# Shaping a nanobody against CutA

The target is CutA, a divalent-cation tolerance protein from Gemmatimonadetes. Its binding site spans two helices and their adjoining loops, where charged residues border a hydrophobic patch.

Target sequence: MGSREPFRGGARGPAPAPGVCVVFVTGPDRDVLLALGRTLVEERLAACASVLGGVRSVFRWGAAVEEAEEALAILKTTRARLEELTVRIRALHSYDEPEVVAVPAAGGSASYLAWVAGAVADG

Starting nanobody: QVQLQESGGGLVQPGGSLRLSCAASGTTLSNRWLGWYRQAPGKERELVASIFADDTTFYAESVEGRFTISRDNVKNTLYLQMNSLKPEDTAMYYCRDFGTGSWGQGTQVTVSS

This is the structural model for those sequences.
Amino acid sequence: MGSREPFRGGARGPAPAPGVCVVFVTGPDRDVLLALGRTLVEERLAACASVLGGVRSVFRWGAAVEEAEEALAILKTTRARLEELTVRIRALHSYDEPEVVAVPAAGGSASYLAWVAGAVADG
Amino acid sequence: QVQLQESGGGLVQPGGSLRLSCAASGTTLSNRWLGWYRQAPGKERELVASIFADDTTFYAESVEGRFTISRDNVKNTLYLQMNSLKPEDTAMYYCRDFGTGSWGQGTQVTVSS
Repeated sequence: MGSREPFRGGARGPAPAPGVCVVFVTGPDRDVLLALGRTLVEERLAACASVLGGVRSVFRWGAAVEEAEEALAILKTTRARLEELTVRIRALHSYDEPEVVAVPAAGGSASYLAWVAGAVADG
Repeated sequence: QVQLQESGGGLVQPGGSLRLSCAASGTTLSNRWLGWYRQAPGKERELVASIFADDTTFYAESVEGRFTISRDNVKNTLYLQMNSLKPEDTAMYYCRDFGTGSWGQGTQVTVSS
């Protein structure tokens, strides 16, 4: 939320992603995931949380293929904080196995990636 | 089978207080992620407050500082203490167990002079 600075440095291709991870979390509705995401950001385990409603999920549950209305949260954190983030989601959630999947960022805006890393560095 | 029953709603003047209760049967409320939602006429339900499995709490910005969520494991009851009530708080209030997705039947809160 600070003031914007002009982008500097590499004018070609995105900068390397120094350990940034994008984490996907599904849940029953948008408000639940916003409550979760805000808690994680306040605790500096995630730099930000973006929540989408209107998700239709199709999955196998036992012998059946099921459908559900859900929401999706997209979090950004670092590889260094990922284990702690996952443990914290499990502690906040009543499920035995929360739906948490992380992927490494291949690259991106250097200033943005640095901001992500700084936002979660004081763990 | 989880069953939730809200109570404690009513008519109150602006600035007043109410305490909502949500009694549970078919499960214990300890270590569960629970919440209070509200729905005003013509609007969608919105999360007002939640208590996570480890008792960490969350509040919507519109009620922060005025509402307090808590649970009493002996009485197996979830509470919402609502202080400094405003006309904008008028709604049907529901409790919810996020693990099972169960909802209560709701209790009406009306804030008017």

None of these binders has been made or tested; structures and outcomes alike are computed. Numbering is sequential along each chain and follows no antibody scheme. Each step alters the best design so far, called the template.

## CDR2 and the target helices

Would you keep S50T or drop it? Keep it: predicted binding improves, and Thr50 joins the template. Threonine adds a methyl group to this CDR2 position, but like serine it only grazes the target's Ala35, so the contacts leave the gain unexplained.

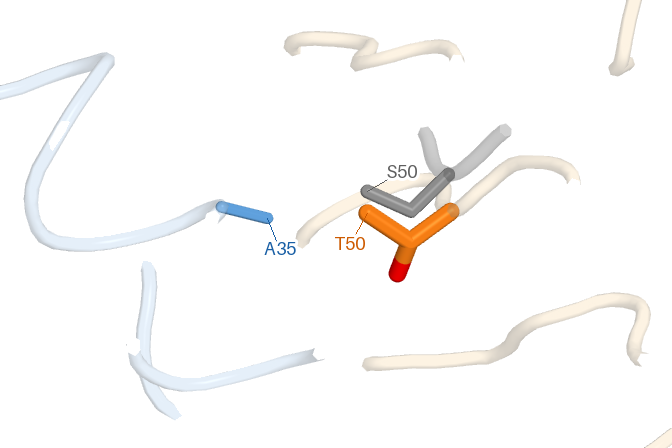
S50T beside Ala35, with the old side chain gray, the new one orange and the target blue. Each close-up shows one of several predicted models, with close polar atoms joined by dashes; a bond that most other predictions lack is treated as absent in the text.

Is the F52T variant at least as good as the template? No, its predicted binding falls far short. The binder's Phe52 rests against the target's Ala35, Leu36 and Leu92, bridging both helices, whereas the variant has no reliable modelled placement. A small, polar threonine probably cannot cover this hydrophobic patch, and Phe52 stays.

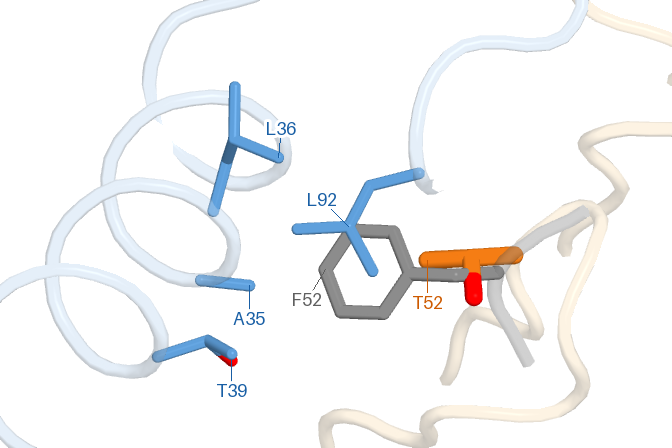
F52T with target residues Ala35, Leu36, Thr39 and Leu92.

Does F58L hurt or help? It is predicted to hurt binding badly, so it is discarded. The binder's Phe58 lies against the target's Ala35 and Arg38; with leucine, no convincing complex emerges. Hydrophobicity alone seems insufficient, perhaps because an aromatic face can attract arginine's positive charge while leucine cannot.

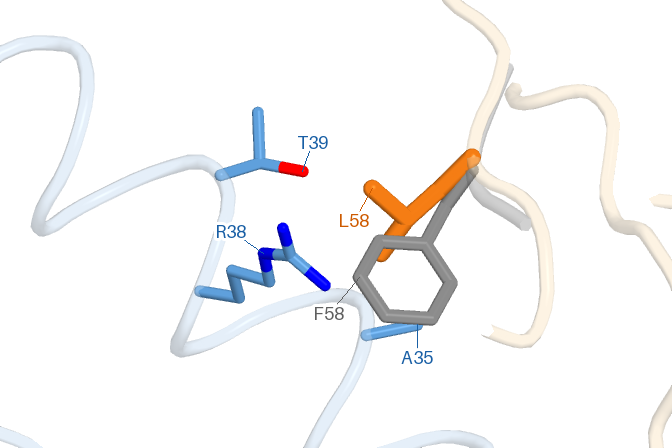
F58L with target residues Ala35, Arg38 and Thr39.

Would you expect A53K to improve, impair or maintain binding? The prediction is an improvement, and Lys53 enters the template. The binder's Ala53 makes a backbone-to-backbone hydrogen bond with the target's Leu92. Lysine instead bonds to the backbone of Arg90 and His93 and leans on His93. Its long, positive side chain plausibly suits the carbonyl oxygens exposed where a helix ends.

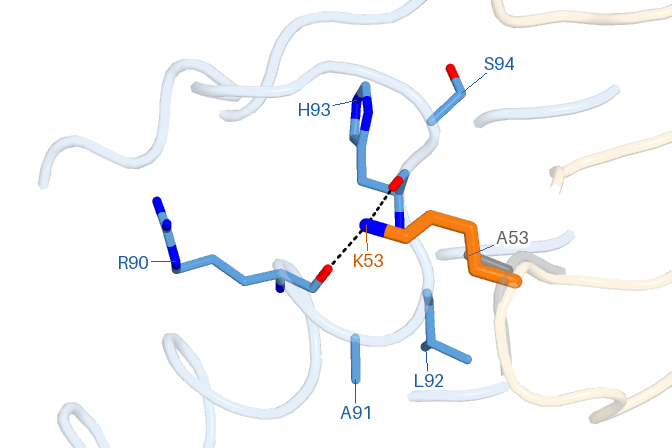
A53K with the target stretch from Arg90 to Ser94.

## CDR3 and the target loops

Does G101M give CutA a stronger partner? No, the prediction is an equivalent one, so the template is unchanged. The binder's Gly101 has no steady contact, while methionine reaches the target's Pro28, and the binder's Lys53 also settles against target Ser94. Added contacts do not guarantee a gain.

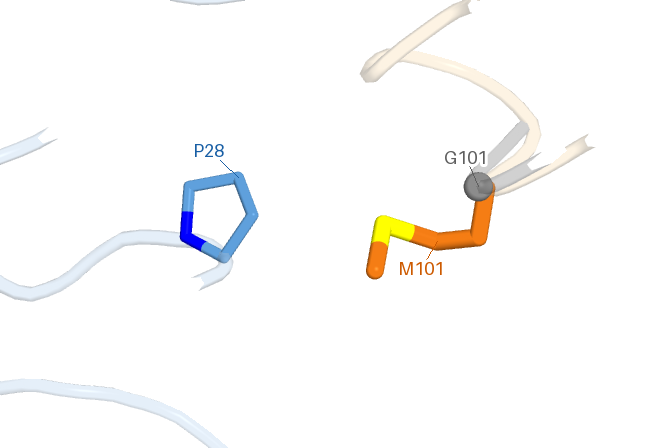
G101M with the target's Pro28.

How does G99N compare with the template in affinity? The two are predicted to match closely, and glycine stays. Either residue merely brushes the target's Ser94, so asparagine's amide apparently finds little to do.

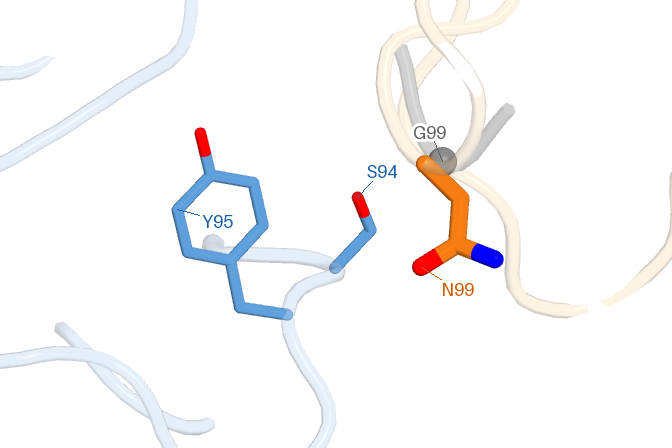
G99N with target residues Ser94 and Tyr95.

Is F98D one to keep or drop? Drop it; computed binding suffers greatly. The binder's Phe98 covers the target's Pro28 and Val32, and aspartate retains only Val32. Two framework hydrogen bonds also vanish, from binder Tyr37 to target Asp29 and from the binder's Leu47 backbone to target Asp31. A negative charge is probably unwelcome on a nonpolar surface near Asp29.

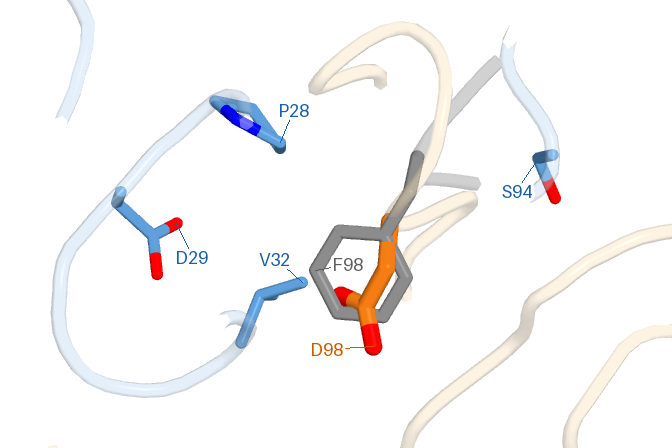
F98D with target residues Pro28, Asp29, Val32 and Ser94.

## The Arg38 edge and the wider interface

Does F58Y clear the bar set by the template? It roughly matches it in predicted binding, but is not adopted. Tyrosine meets the target's Ala35 and Arg38 just as phenylalanine does, suggesting that the shared ring matters and the hydroxyl adds little.

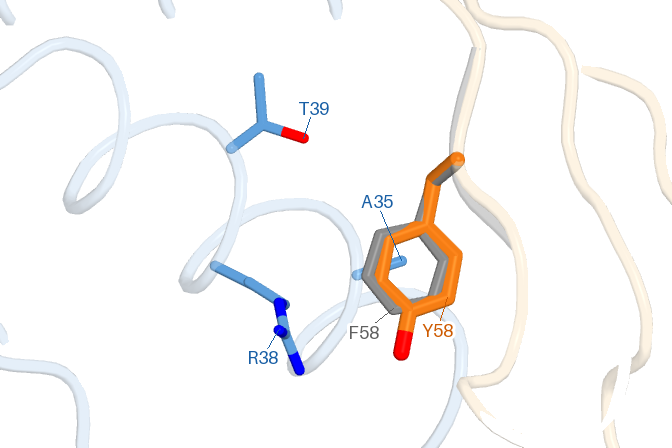
F58Y with target residues Ala35, Arg38 and Thr39.

Taken together, do W33V, F58D and G101M hurt or help? They help predicted binding, and all three join the template. In CDR1, Trp33 touches the target's Pro28, Val32, His93 and Ser94, while the smaller valine keeps only Ser94. The binder's Asp58 still meets Ala35 and replaces ring packing on Arg38 with a salt bridge, though it sits near the target's like-charged Glu42. Met101 reaches Pro28, which glycine does not.

Elsewhere, the binder's Tyr37 gains packing and a hydrogen bond with target Asp31, and its Thr50 closes onto Ala35. Its Leu47 loses the backbone bond to Asp31, and its Phe98 leaves Pro28. The salt bridge is an attractive explanation, but no single substitution can take the credit, and G101M alone makes little difference.

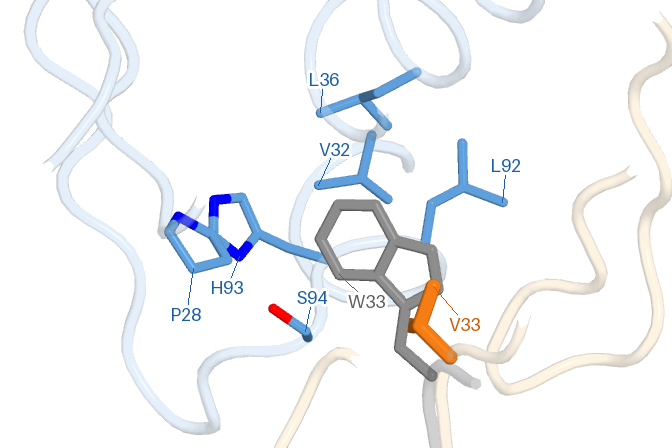
W33V with target residues Pro28, Val32, Leu36, Leu92, His93 and Ser94.

## The helix end around His93

Is K53I likely to improve, impair or maintain binding? It is expected to impair it severely, so lysine stays. Isoleucine touches the target's His93 and Ser94 and makes a backbone bond to Leu92, but its side chain cannot replace lysine's hydrogen bonds to Arg90 and His93. The binder's Val33 and Met101 also lose their packing. Nonpolar contact appears a poor trade here.

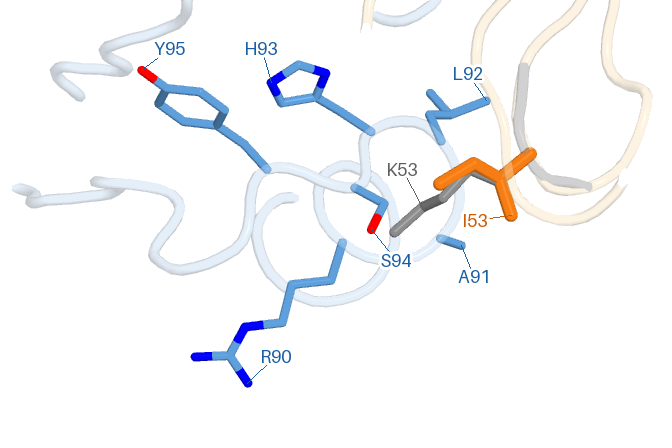
K53I with the target stretch from Arg90 to Tyr95.

Do V33F, K53Q and Y59F together make a stronger partner? No, the prediction is a much weaker one, and none is retained. In the template, Val33 meets target Ser94, Lys53 bonds to the target backbone, and Tyr59 skims target Arg38. The variant cannot be placed with confidence. Losing lysine may contribute, but this step cannot separate the three effects.

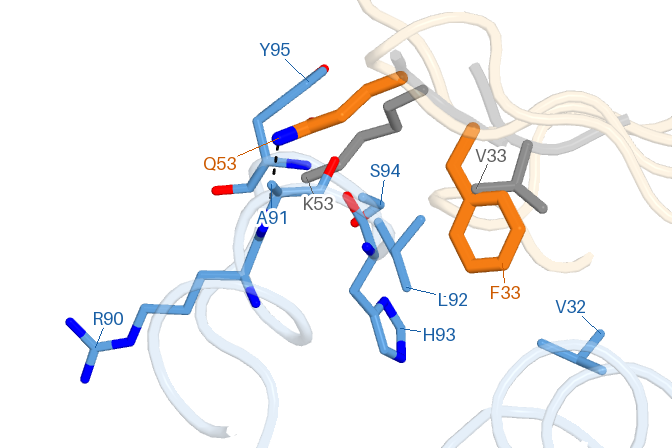
K53Q and V33F with target Val32 and the stretch from Arg90 to Tyr95.

## The surface around Val32

How does the affinity of the F98L variant compare with the template's? It is computed to fall far below, so Phe98 stays. The ring now lies on the target's Asp29 and Val32, while leucine reaches only Val32. The binder's Tyr37 also loses its hold on Asp31, and its Thr50 no longer presses on Ala35. Since an uncharged replacement also fares badly, the ring's size and shape probably help seat the surrounding interface.

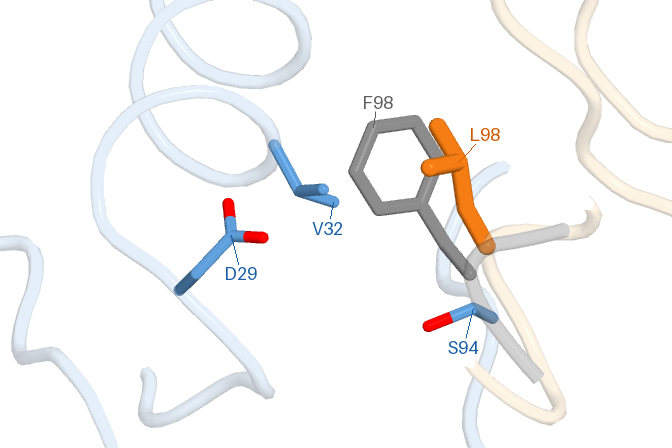
F98L with target residues Asp29, Val32 and Ser94.

Would you keep the combination of D54E, Y59S and F98S? No, drop it; modelled binding suffers heavily. Glu54 preserves the binder's salt bridge to target Arg88, and position 59 still only skims Arg38. Ser98 keeps Val32 but loses Asp29, and the same Tyr37 and Thr50 contacts disappear as with leucine. That resemblance points to position 98, without clearing the other substitutions.

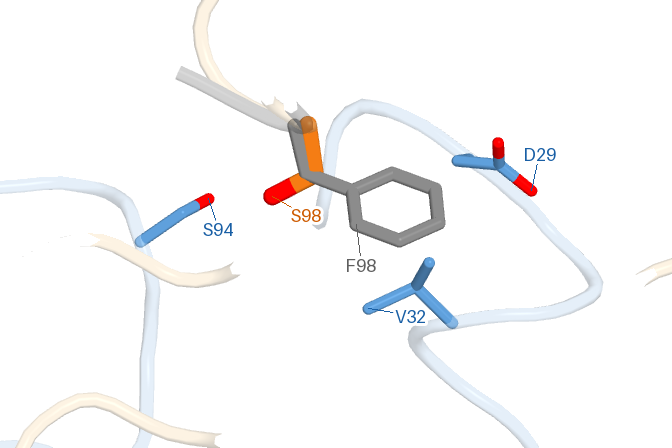
F98S with target residues Asp29, Val32 and Ser94.

## Across the CDR2 face

Does F52V at least equal the template? No, it is predicted to bind far more weakly and is set aside. Phenylalanine's contacts with the target's Ala35, Leu36 and Leu92 give way to an uncertain placement. Nonpolar valine fares as threonine does, suggesting that this patch needs a broad side chain with reach.

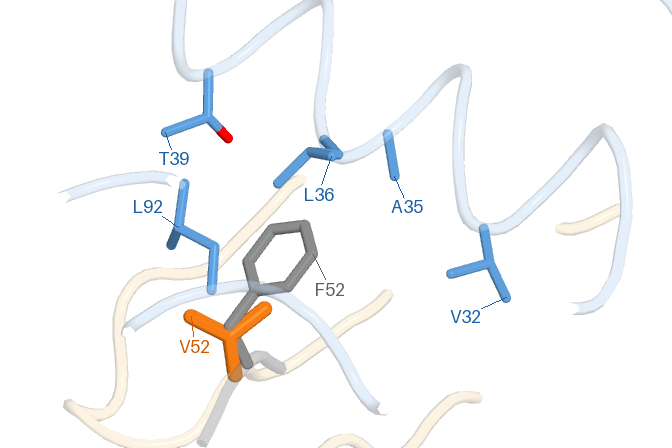
F52V with target residues Val32, Ala35, Leu36, Thr39 and Leu92.

Does K53V help or hurt? It sharply hurts predicted binding, and the template stands. Valine rests on the target's Leu92 and Ser94 without lysine's bonds to Arg90 and His93, and the binder's Val33 and Met101 again lose their contacts. As with isoleucine, the likely problem is the missing long hydrogen-bond donor.

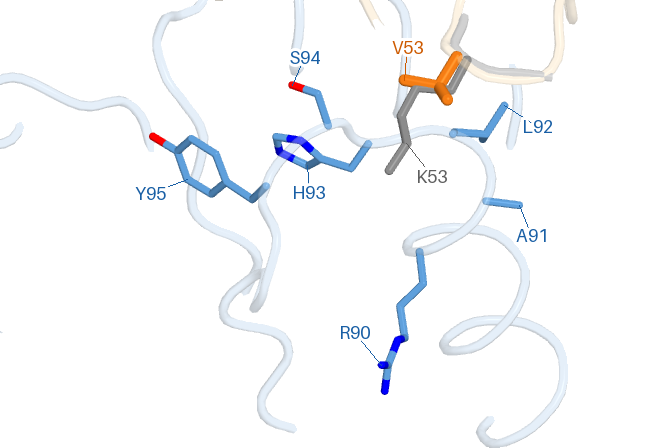
K53V with the target stretch from Arg90 to Tyr95.

Should D58L improve, impair or maintain binding? The prediction is a large impairment, so Asp58 stays. Leucine touches the target's Ala35 and Arg38 and removes the like charge near Glu42, but gives up the salt bridge. Across the variants here, Arg38 seems to accept a carboxylate or an aromatic ring much more readily than an aliphatic chain.

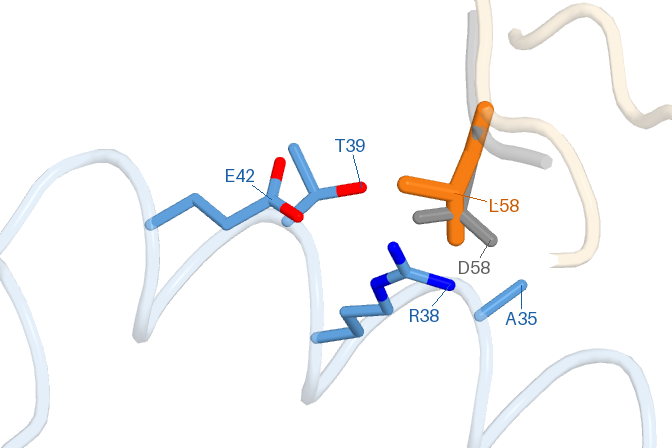
D58L with target residues Ala35, Arg38, Thr39 and Glu42.

## The whole interface

The best design carries W33V, S50T, A53K, F58D and G101M. It is predicted to bind far better than the starting nanobody, with a confidently modelled interface.

Final sequence: QVQLQESGGGLVQPGGSLRLSCAASGTTLSNRVLGWYRQAPGKERELVATIFKDDTTDYAESVEGRFTISRDNVKNTLYLQMNSLKPEDTAMYYCRDFGTMSWGQGTQVTVSS

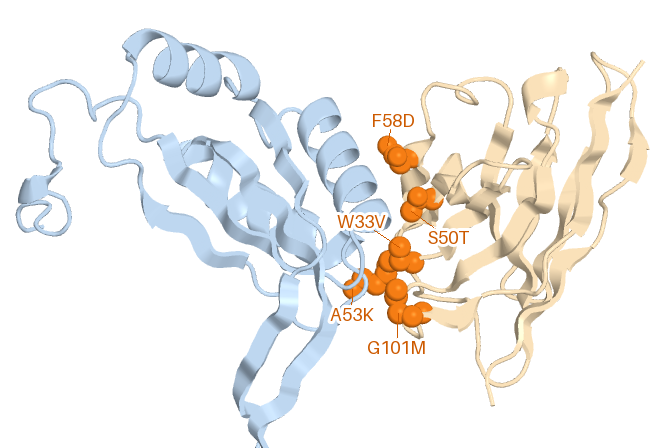
The final complex, with the target pale blue, the binder pale orange and side chains that differ from the start as orange spheres.

The predictions favor a binder with two aromatic anchors: Phe52 across the target's Ala35, Leu36 and Leu92, and Phe98 over Asp29 and Val32. They favor lysine at binder position 53, reaching the backbone of Arg90 and His93, and threonine over serine at 50. At 58, facing Arg38, an aromatic ring serves, as does aspartate in the company of Val33 and Met101.

Polar contacts complete the modelled interface: the binder's Asp54 and Thr56 engage Arg88, its Arg96 pairs with Asp29, and its Tyr37 bonds to Asp31, though no step isolates their value. The predictions argue against shrinking either aromatic anchor, putting a branched hydrophobic residue at 53, or offering Arg38 a leucine at 58.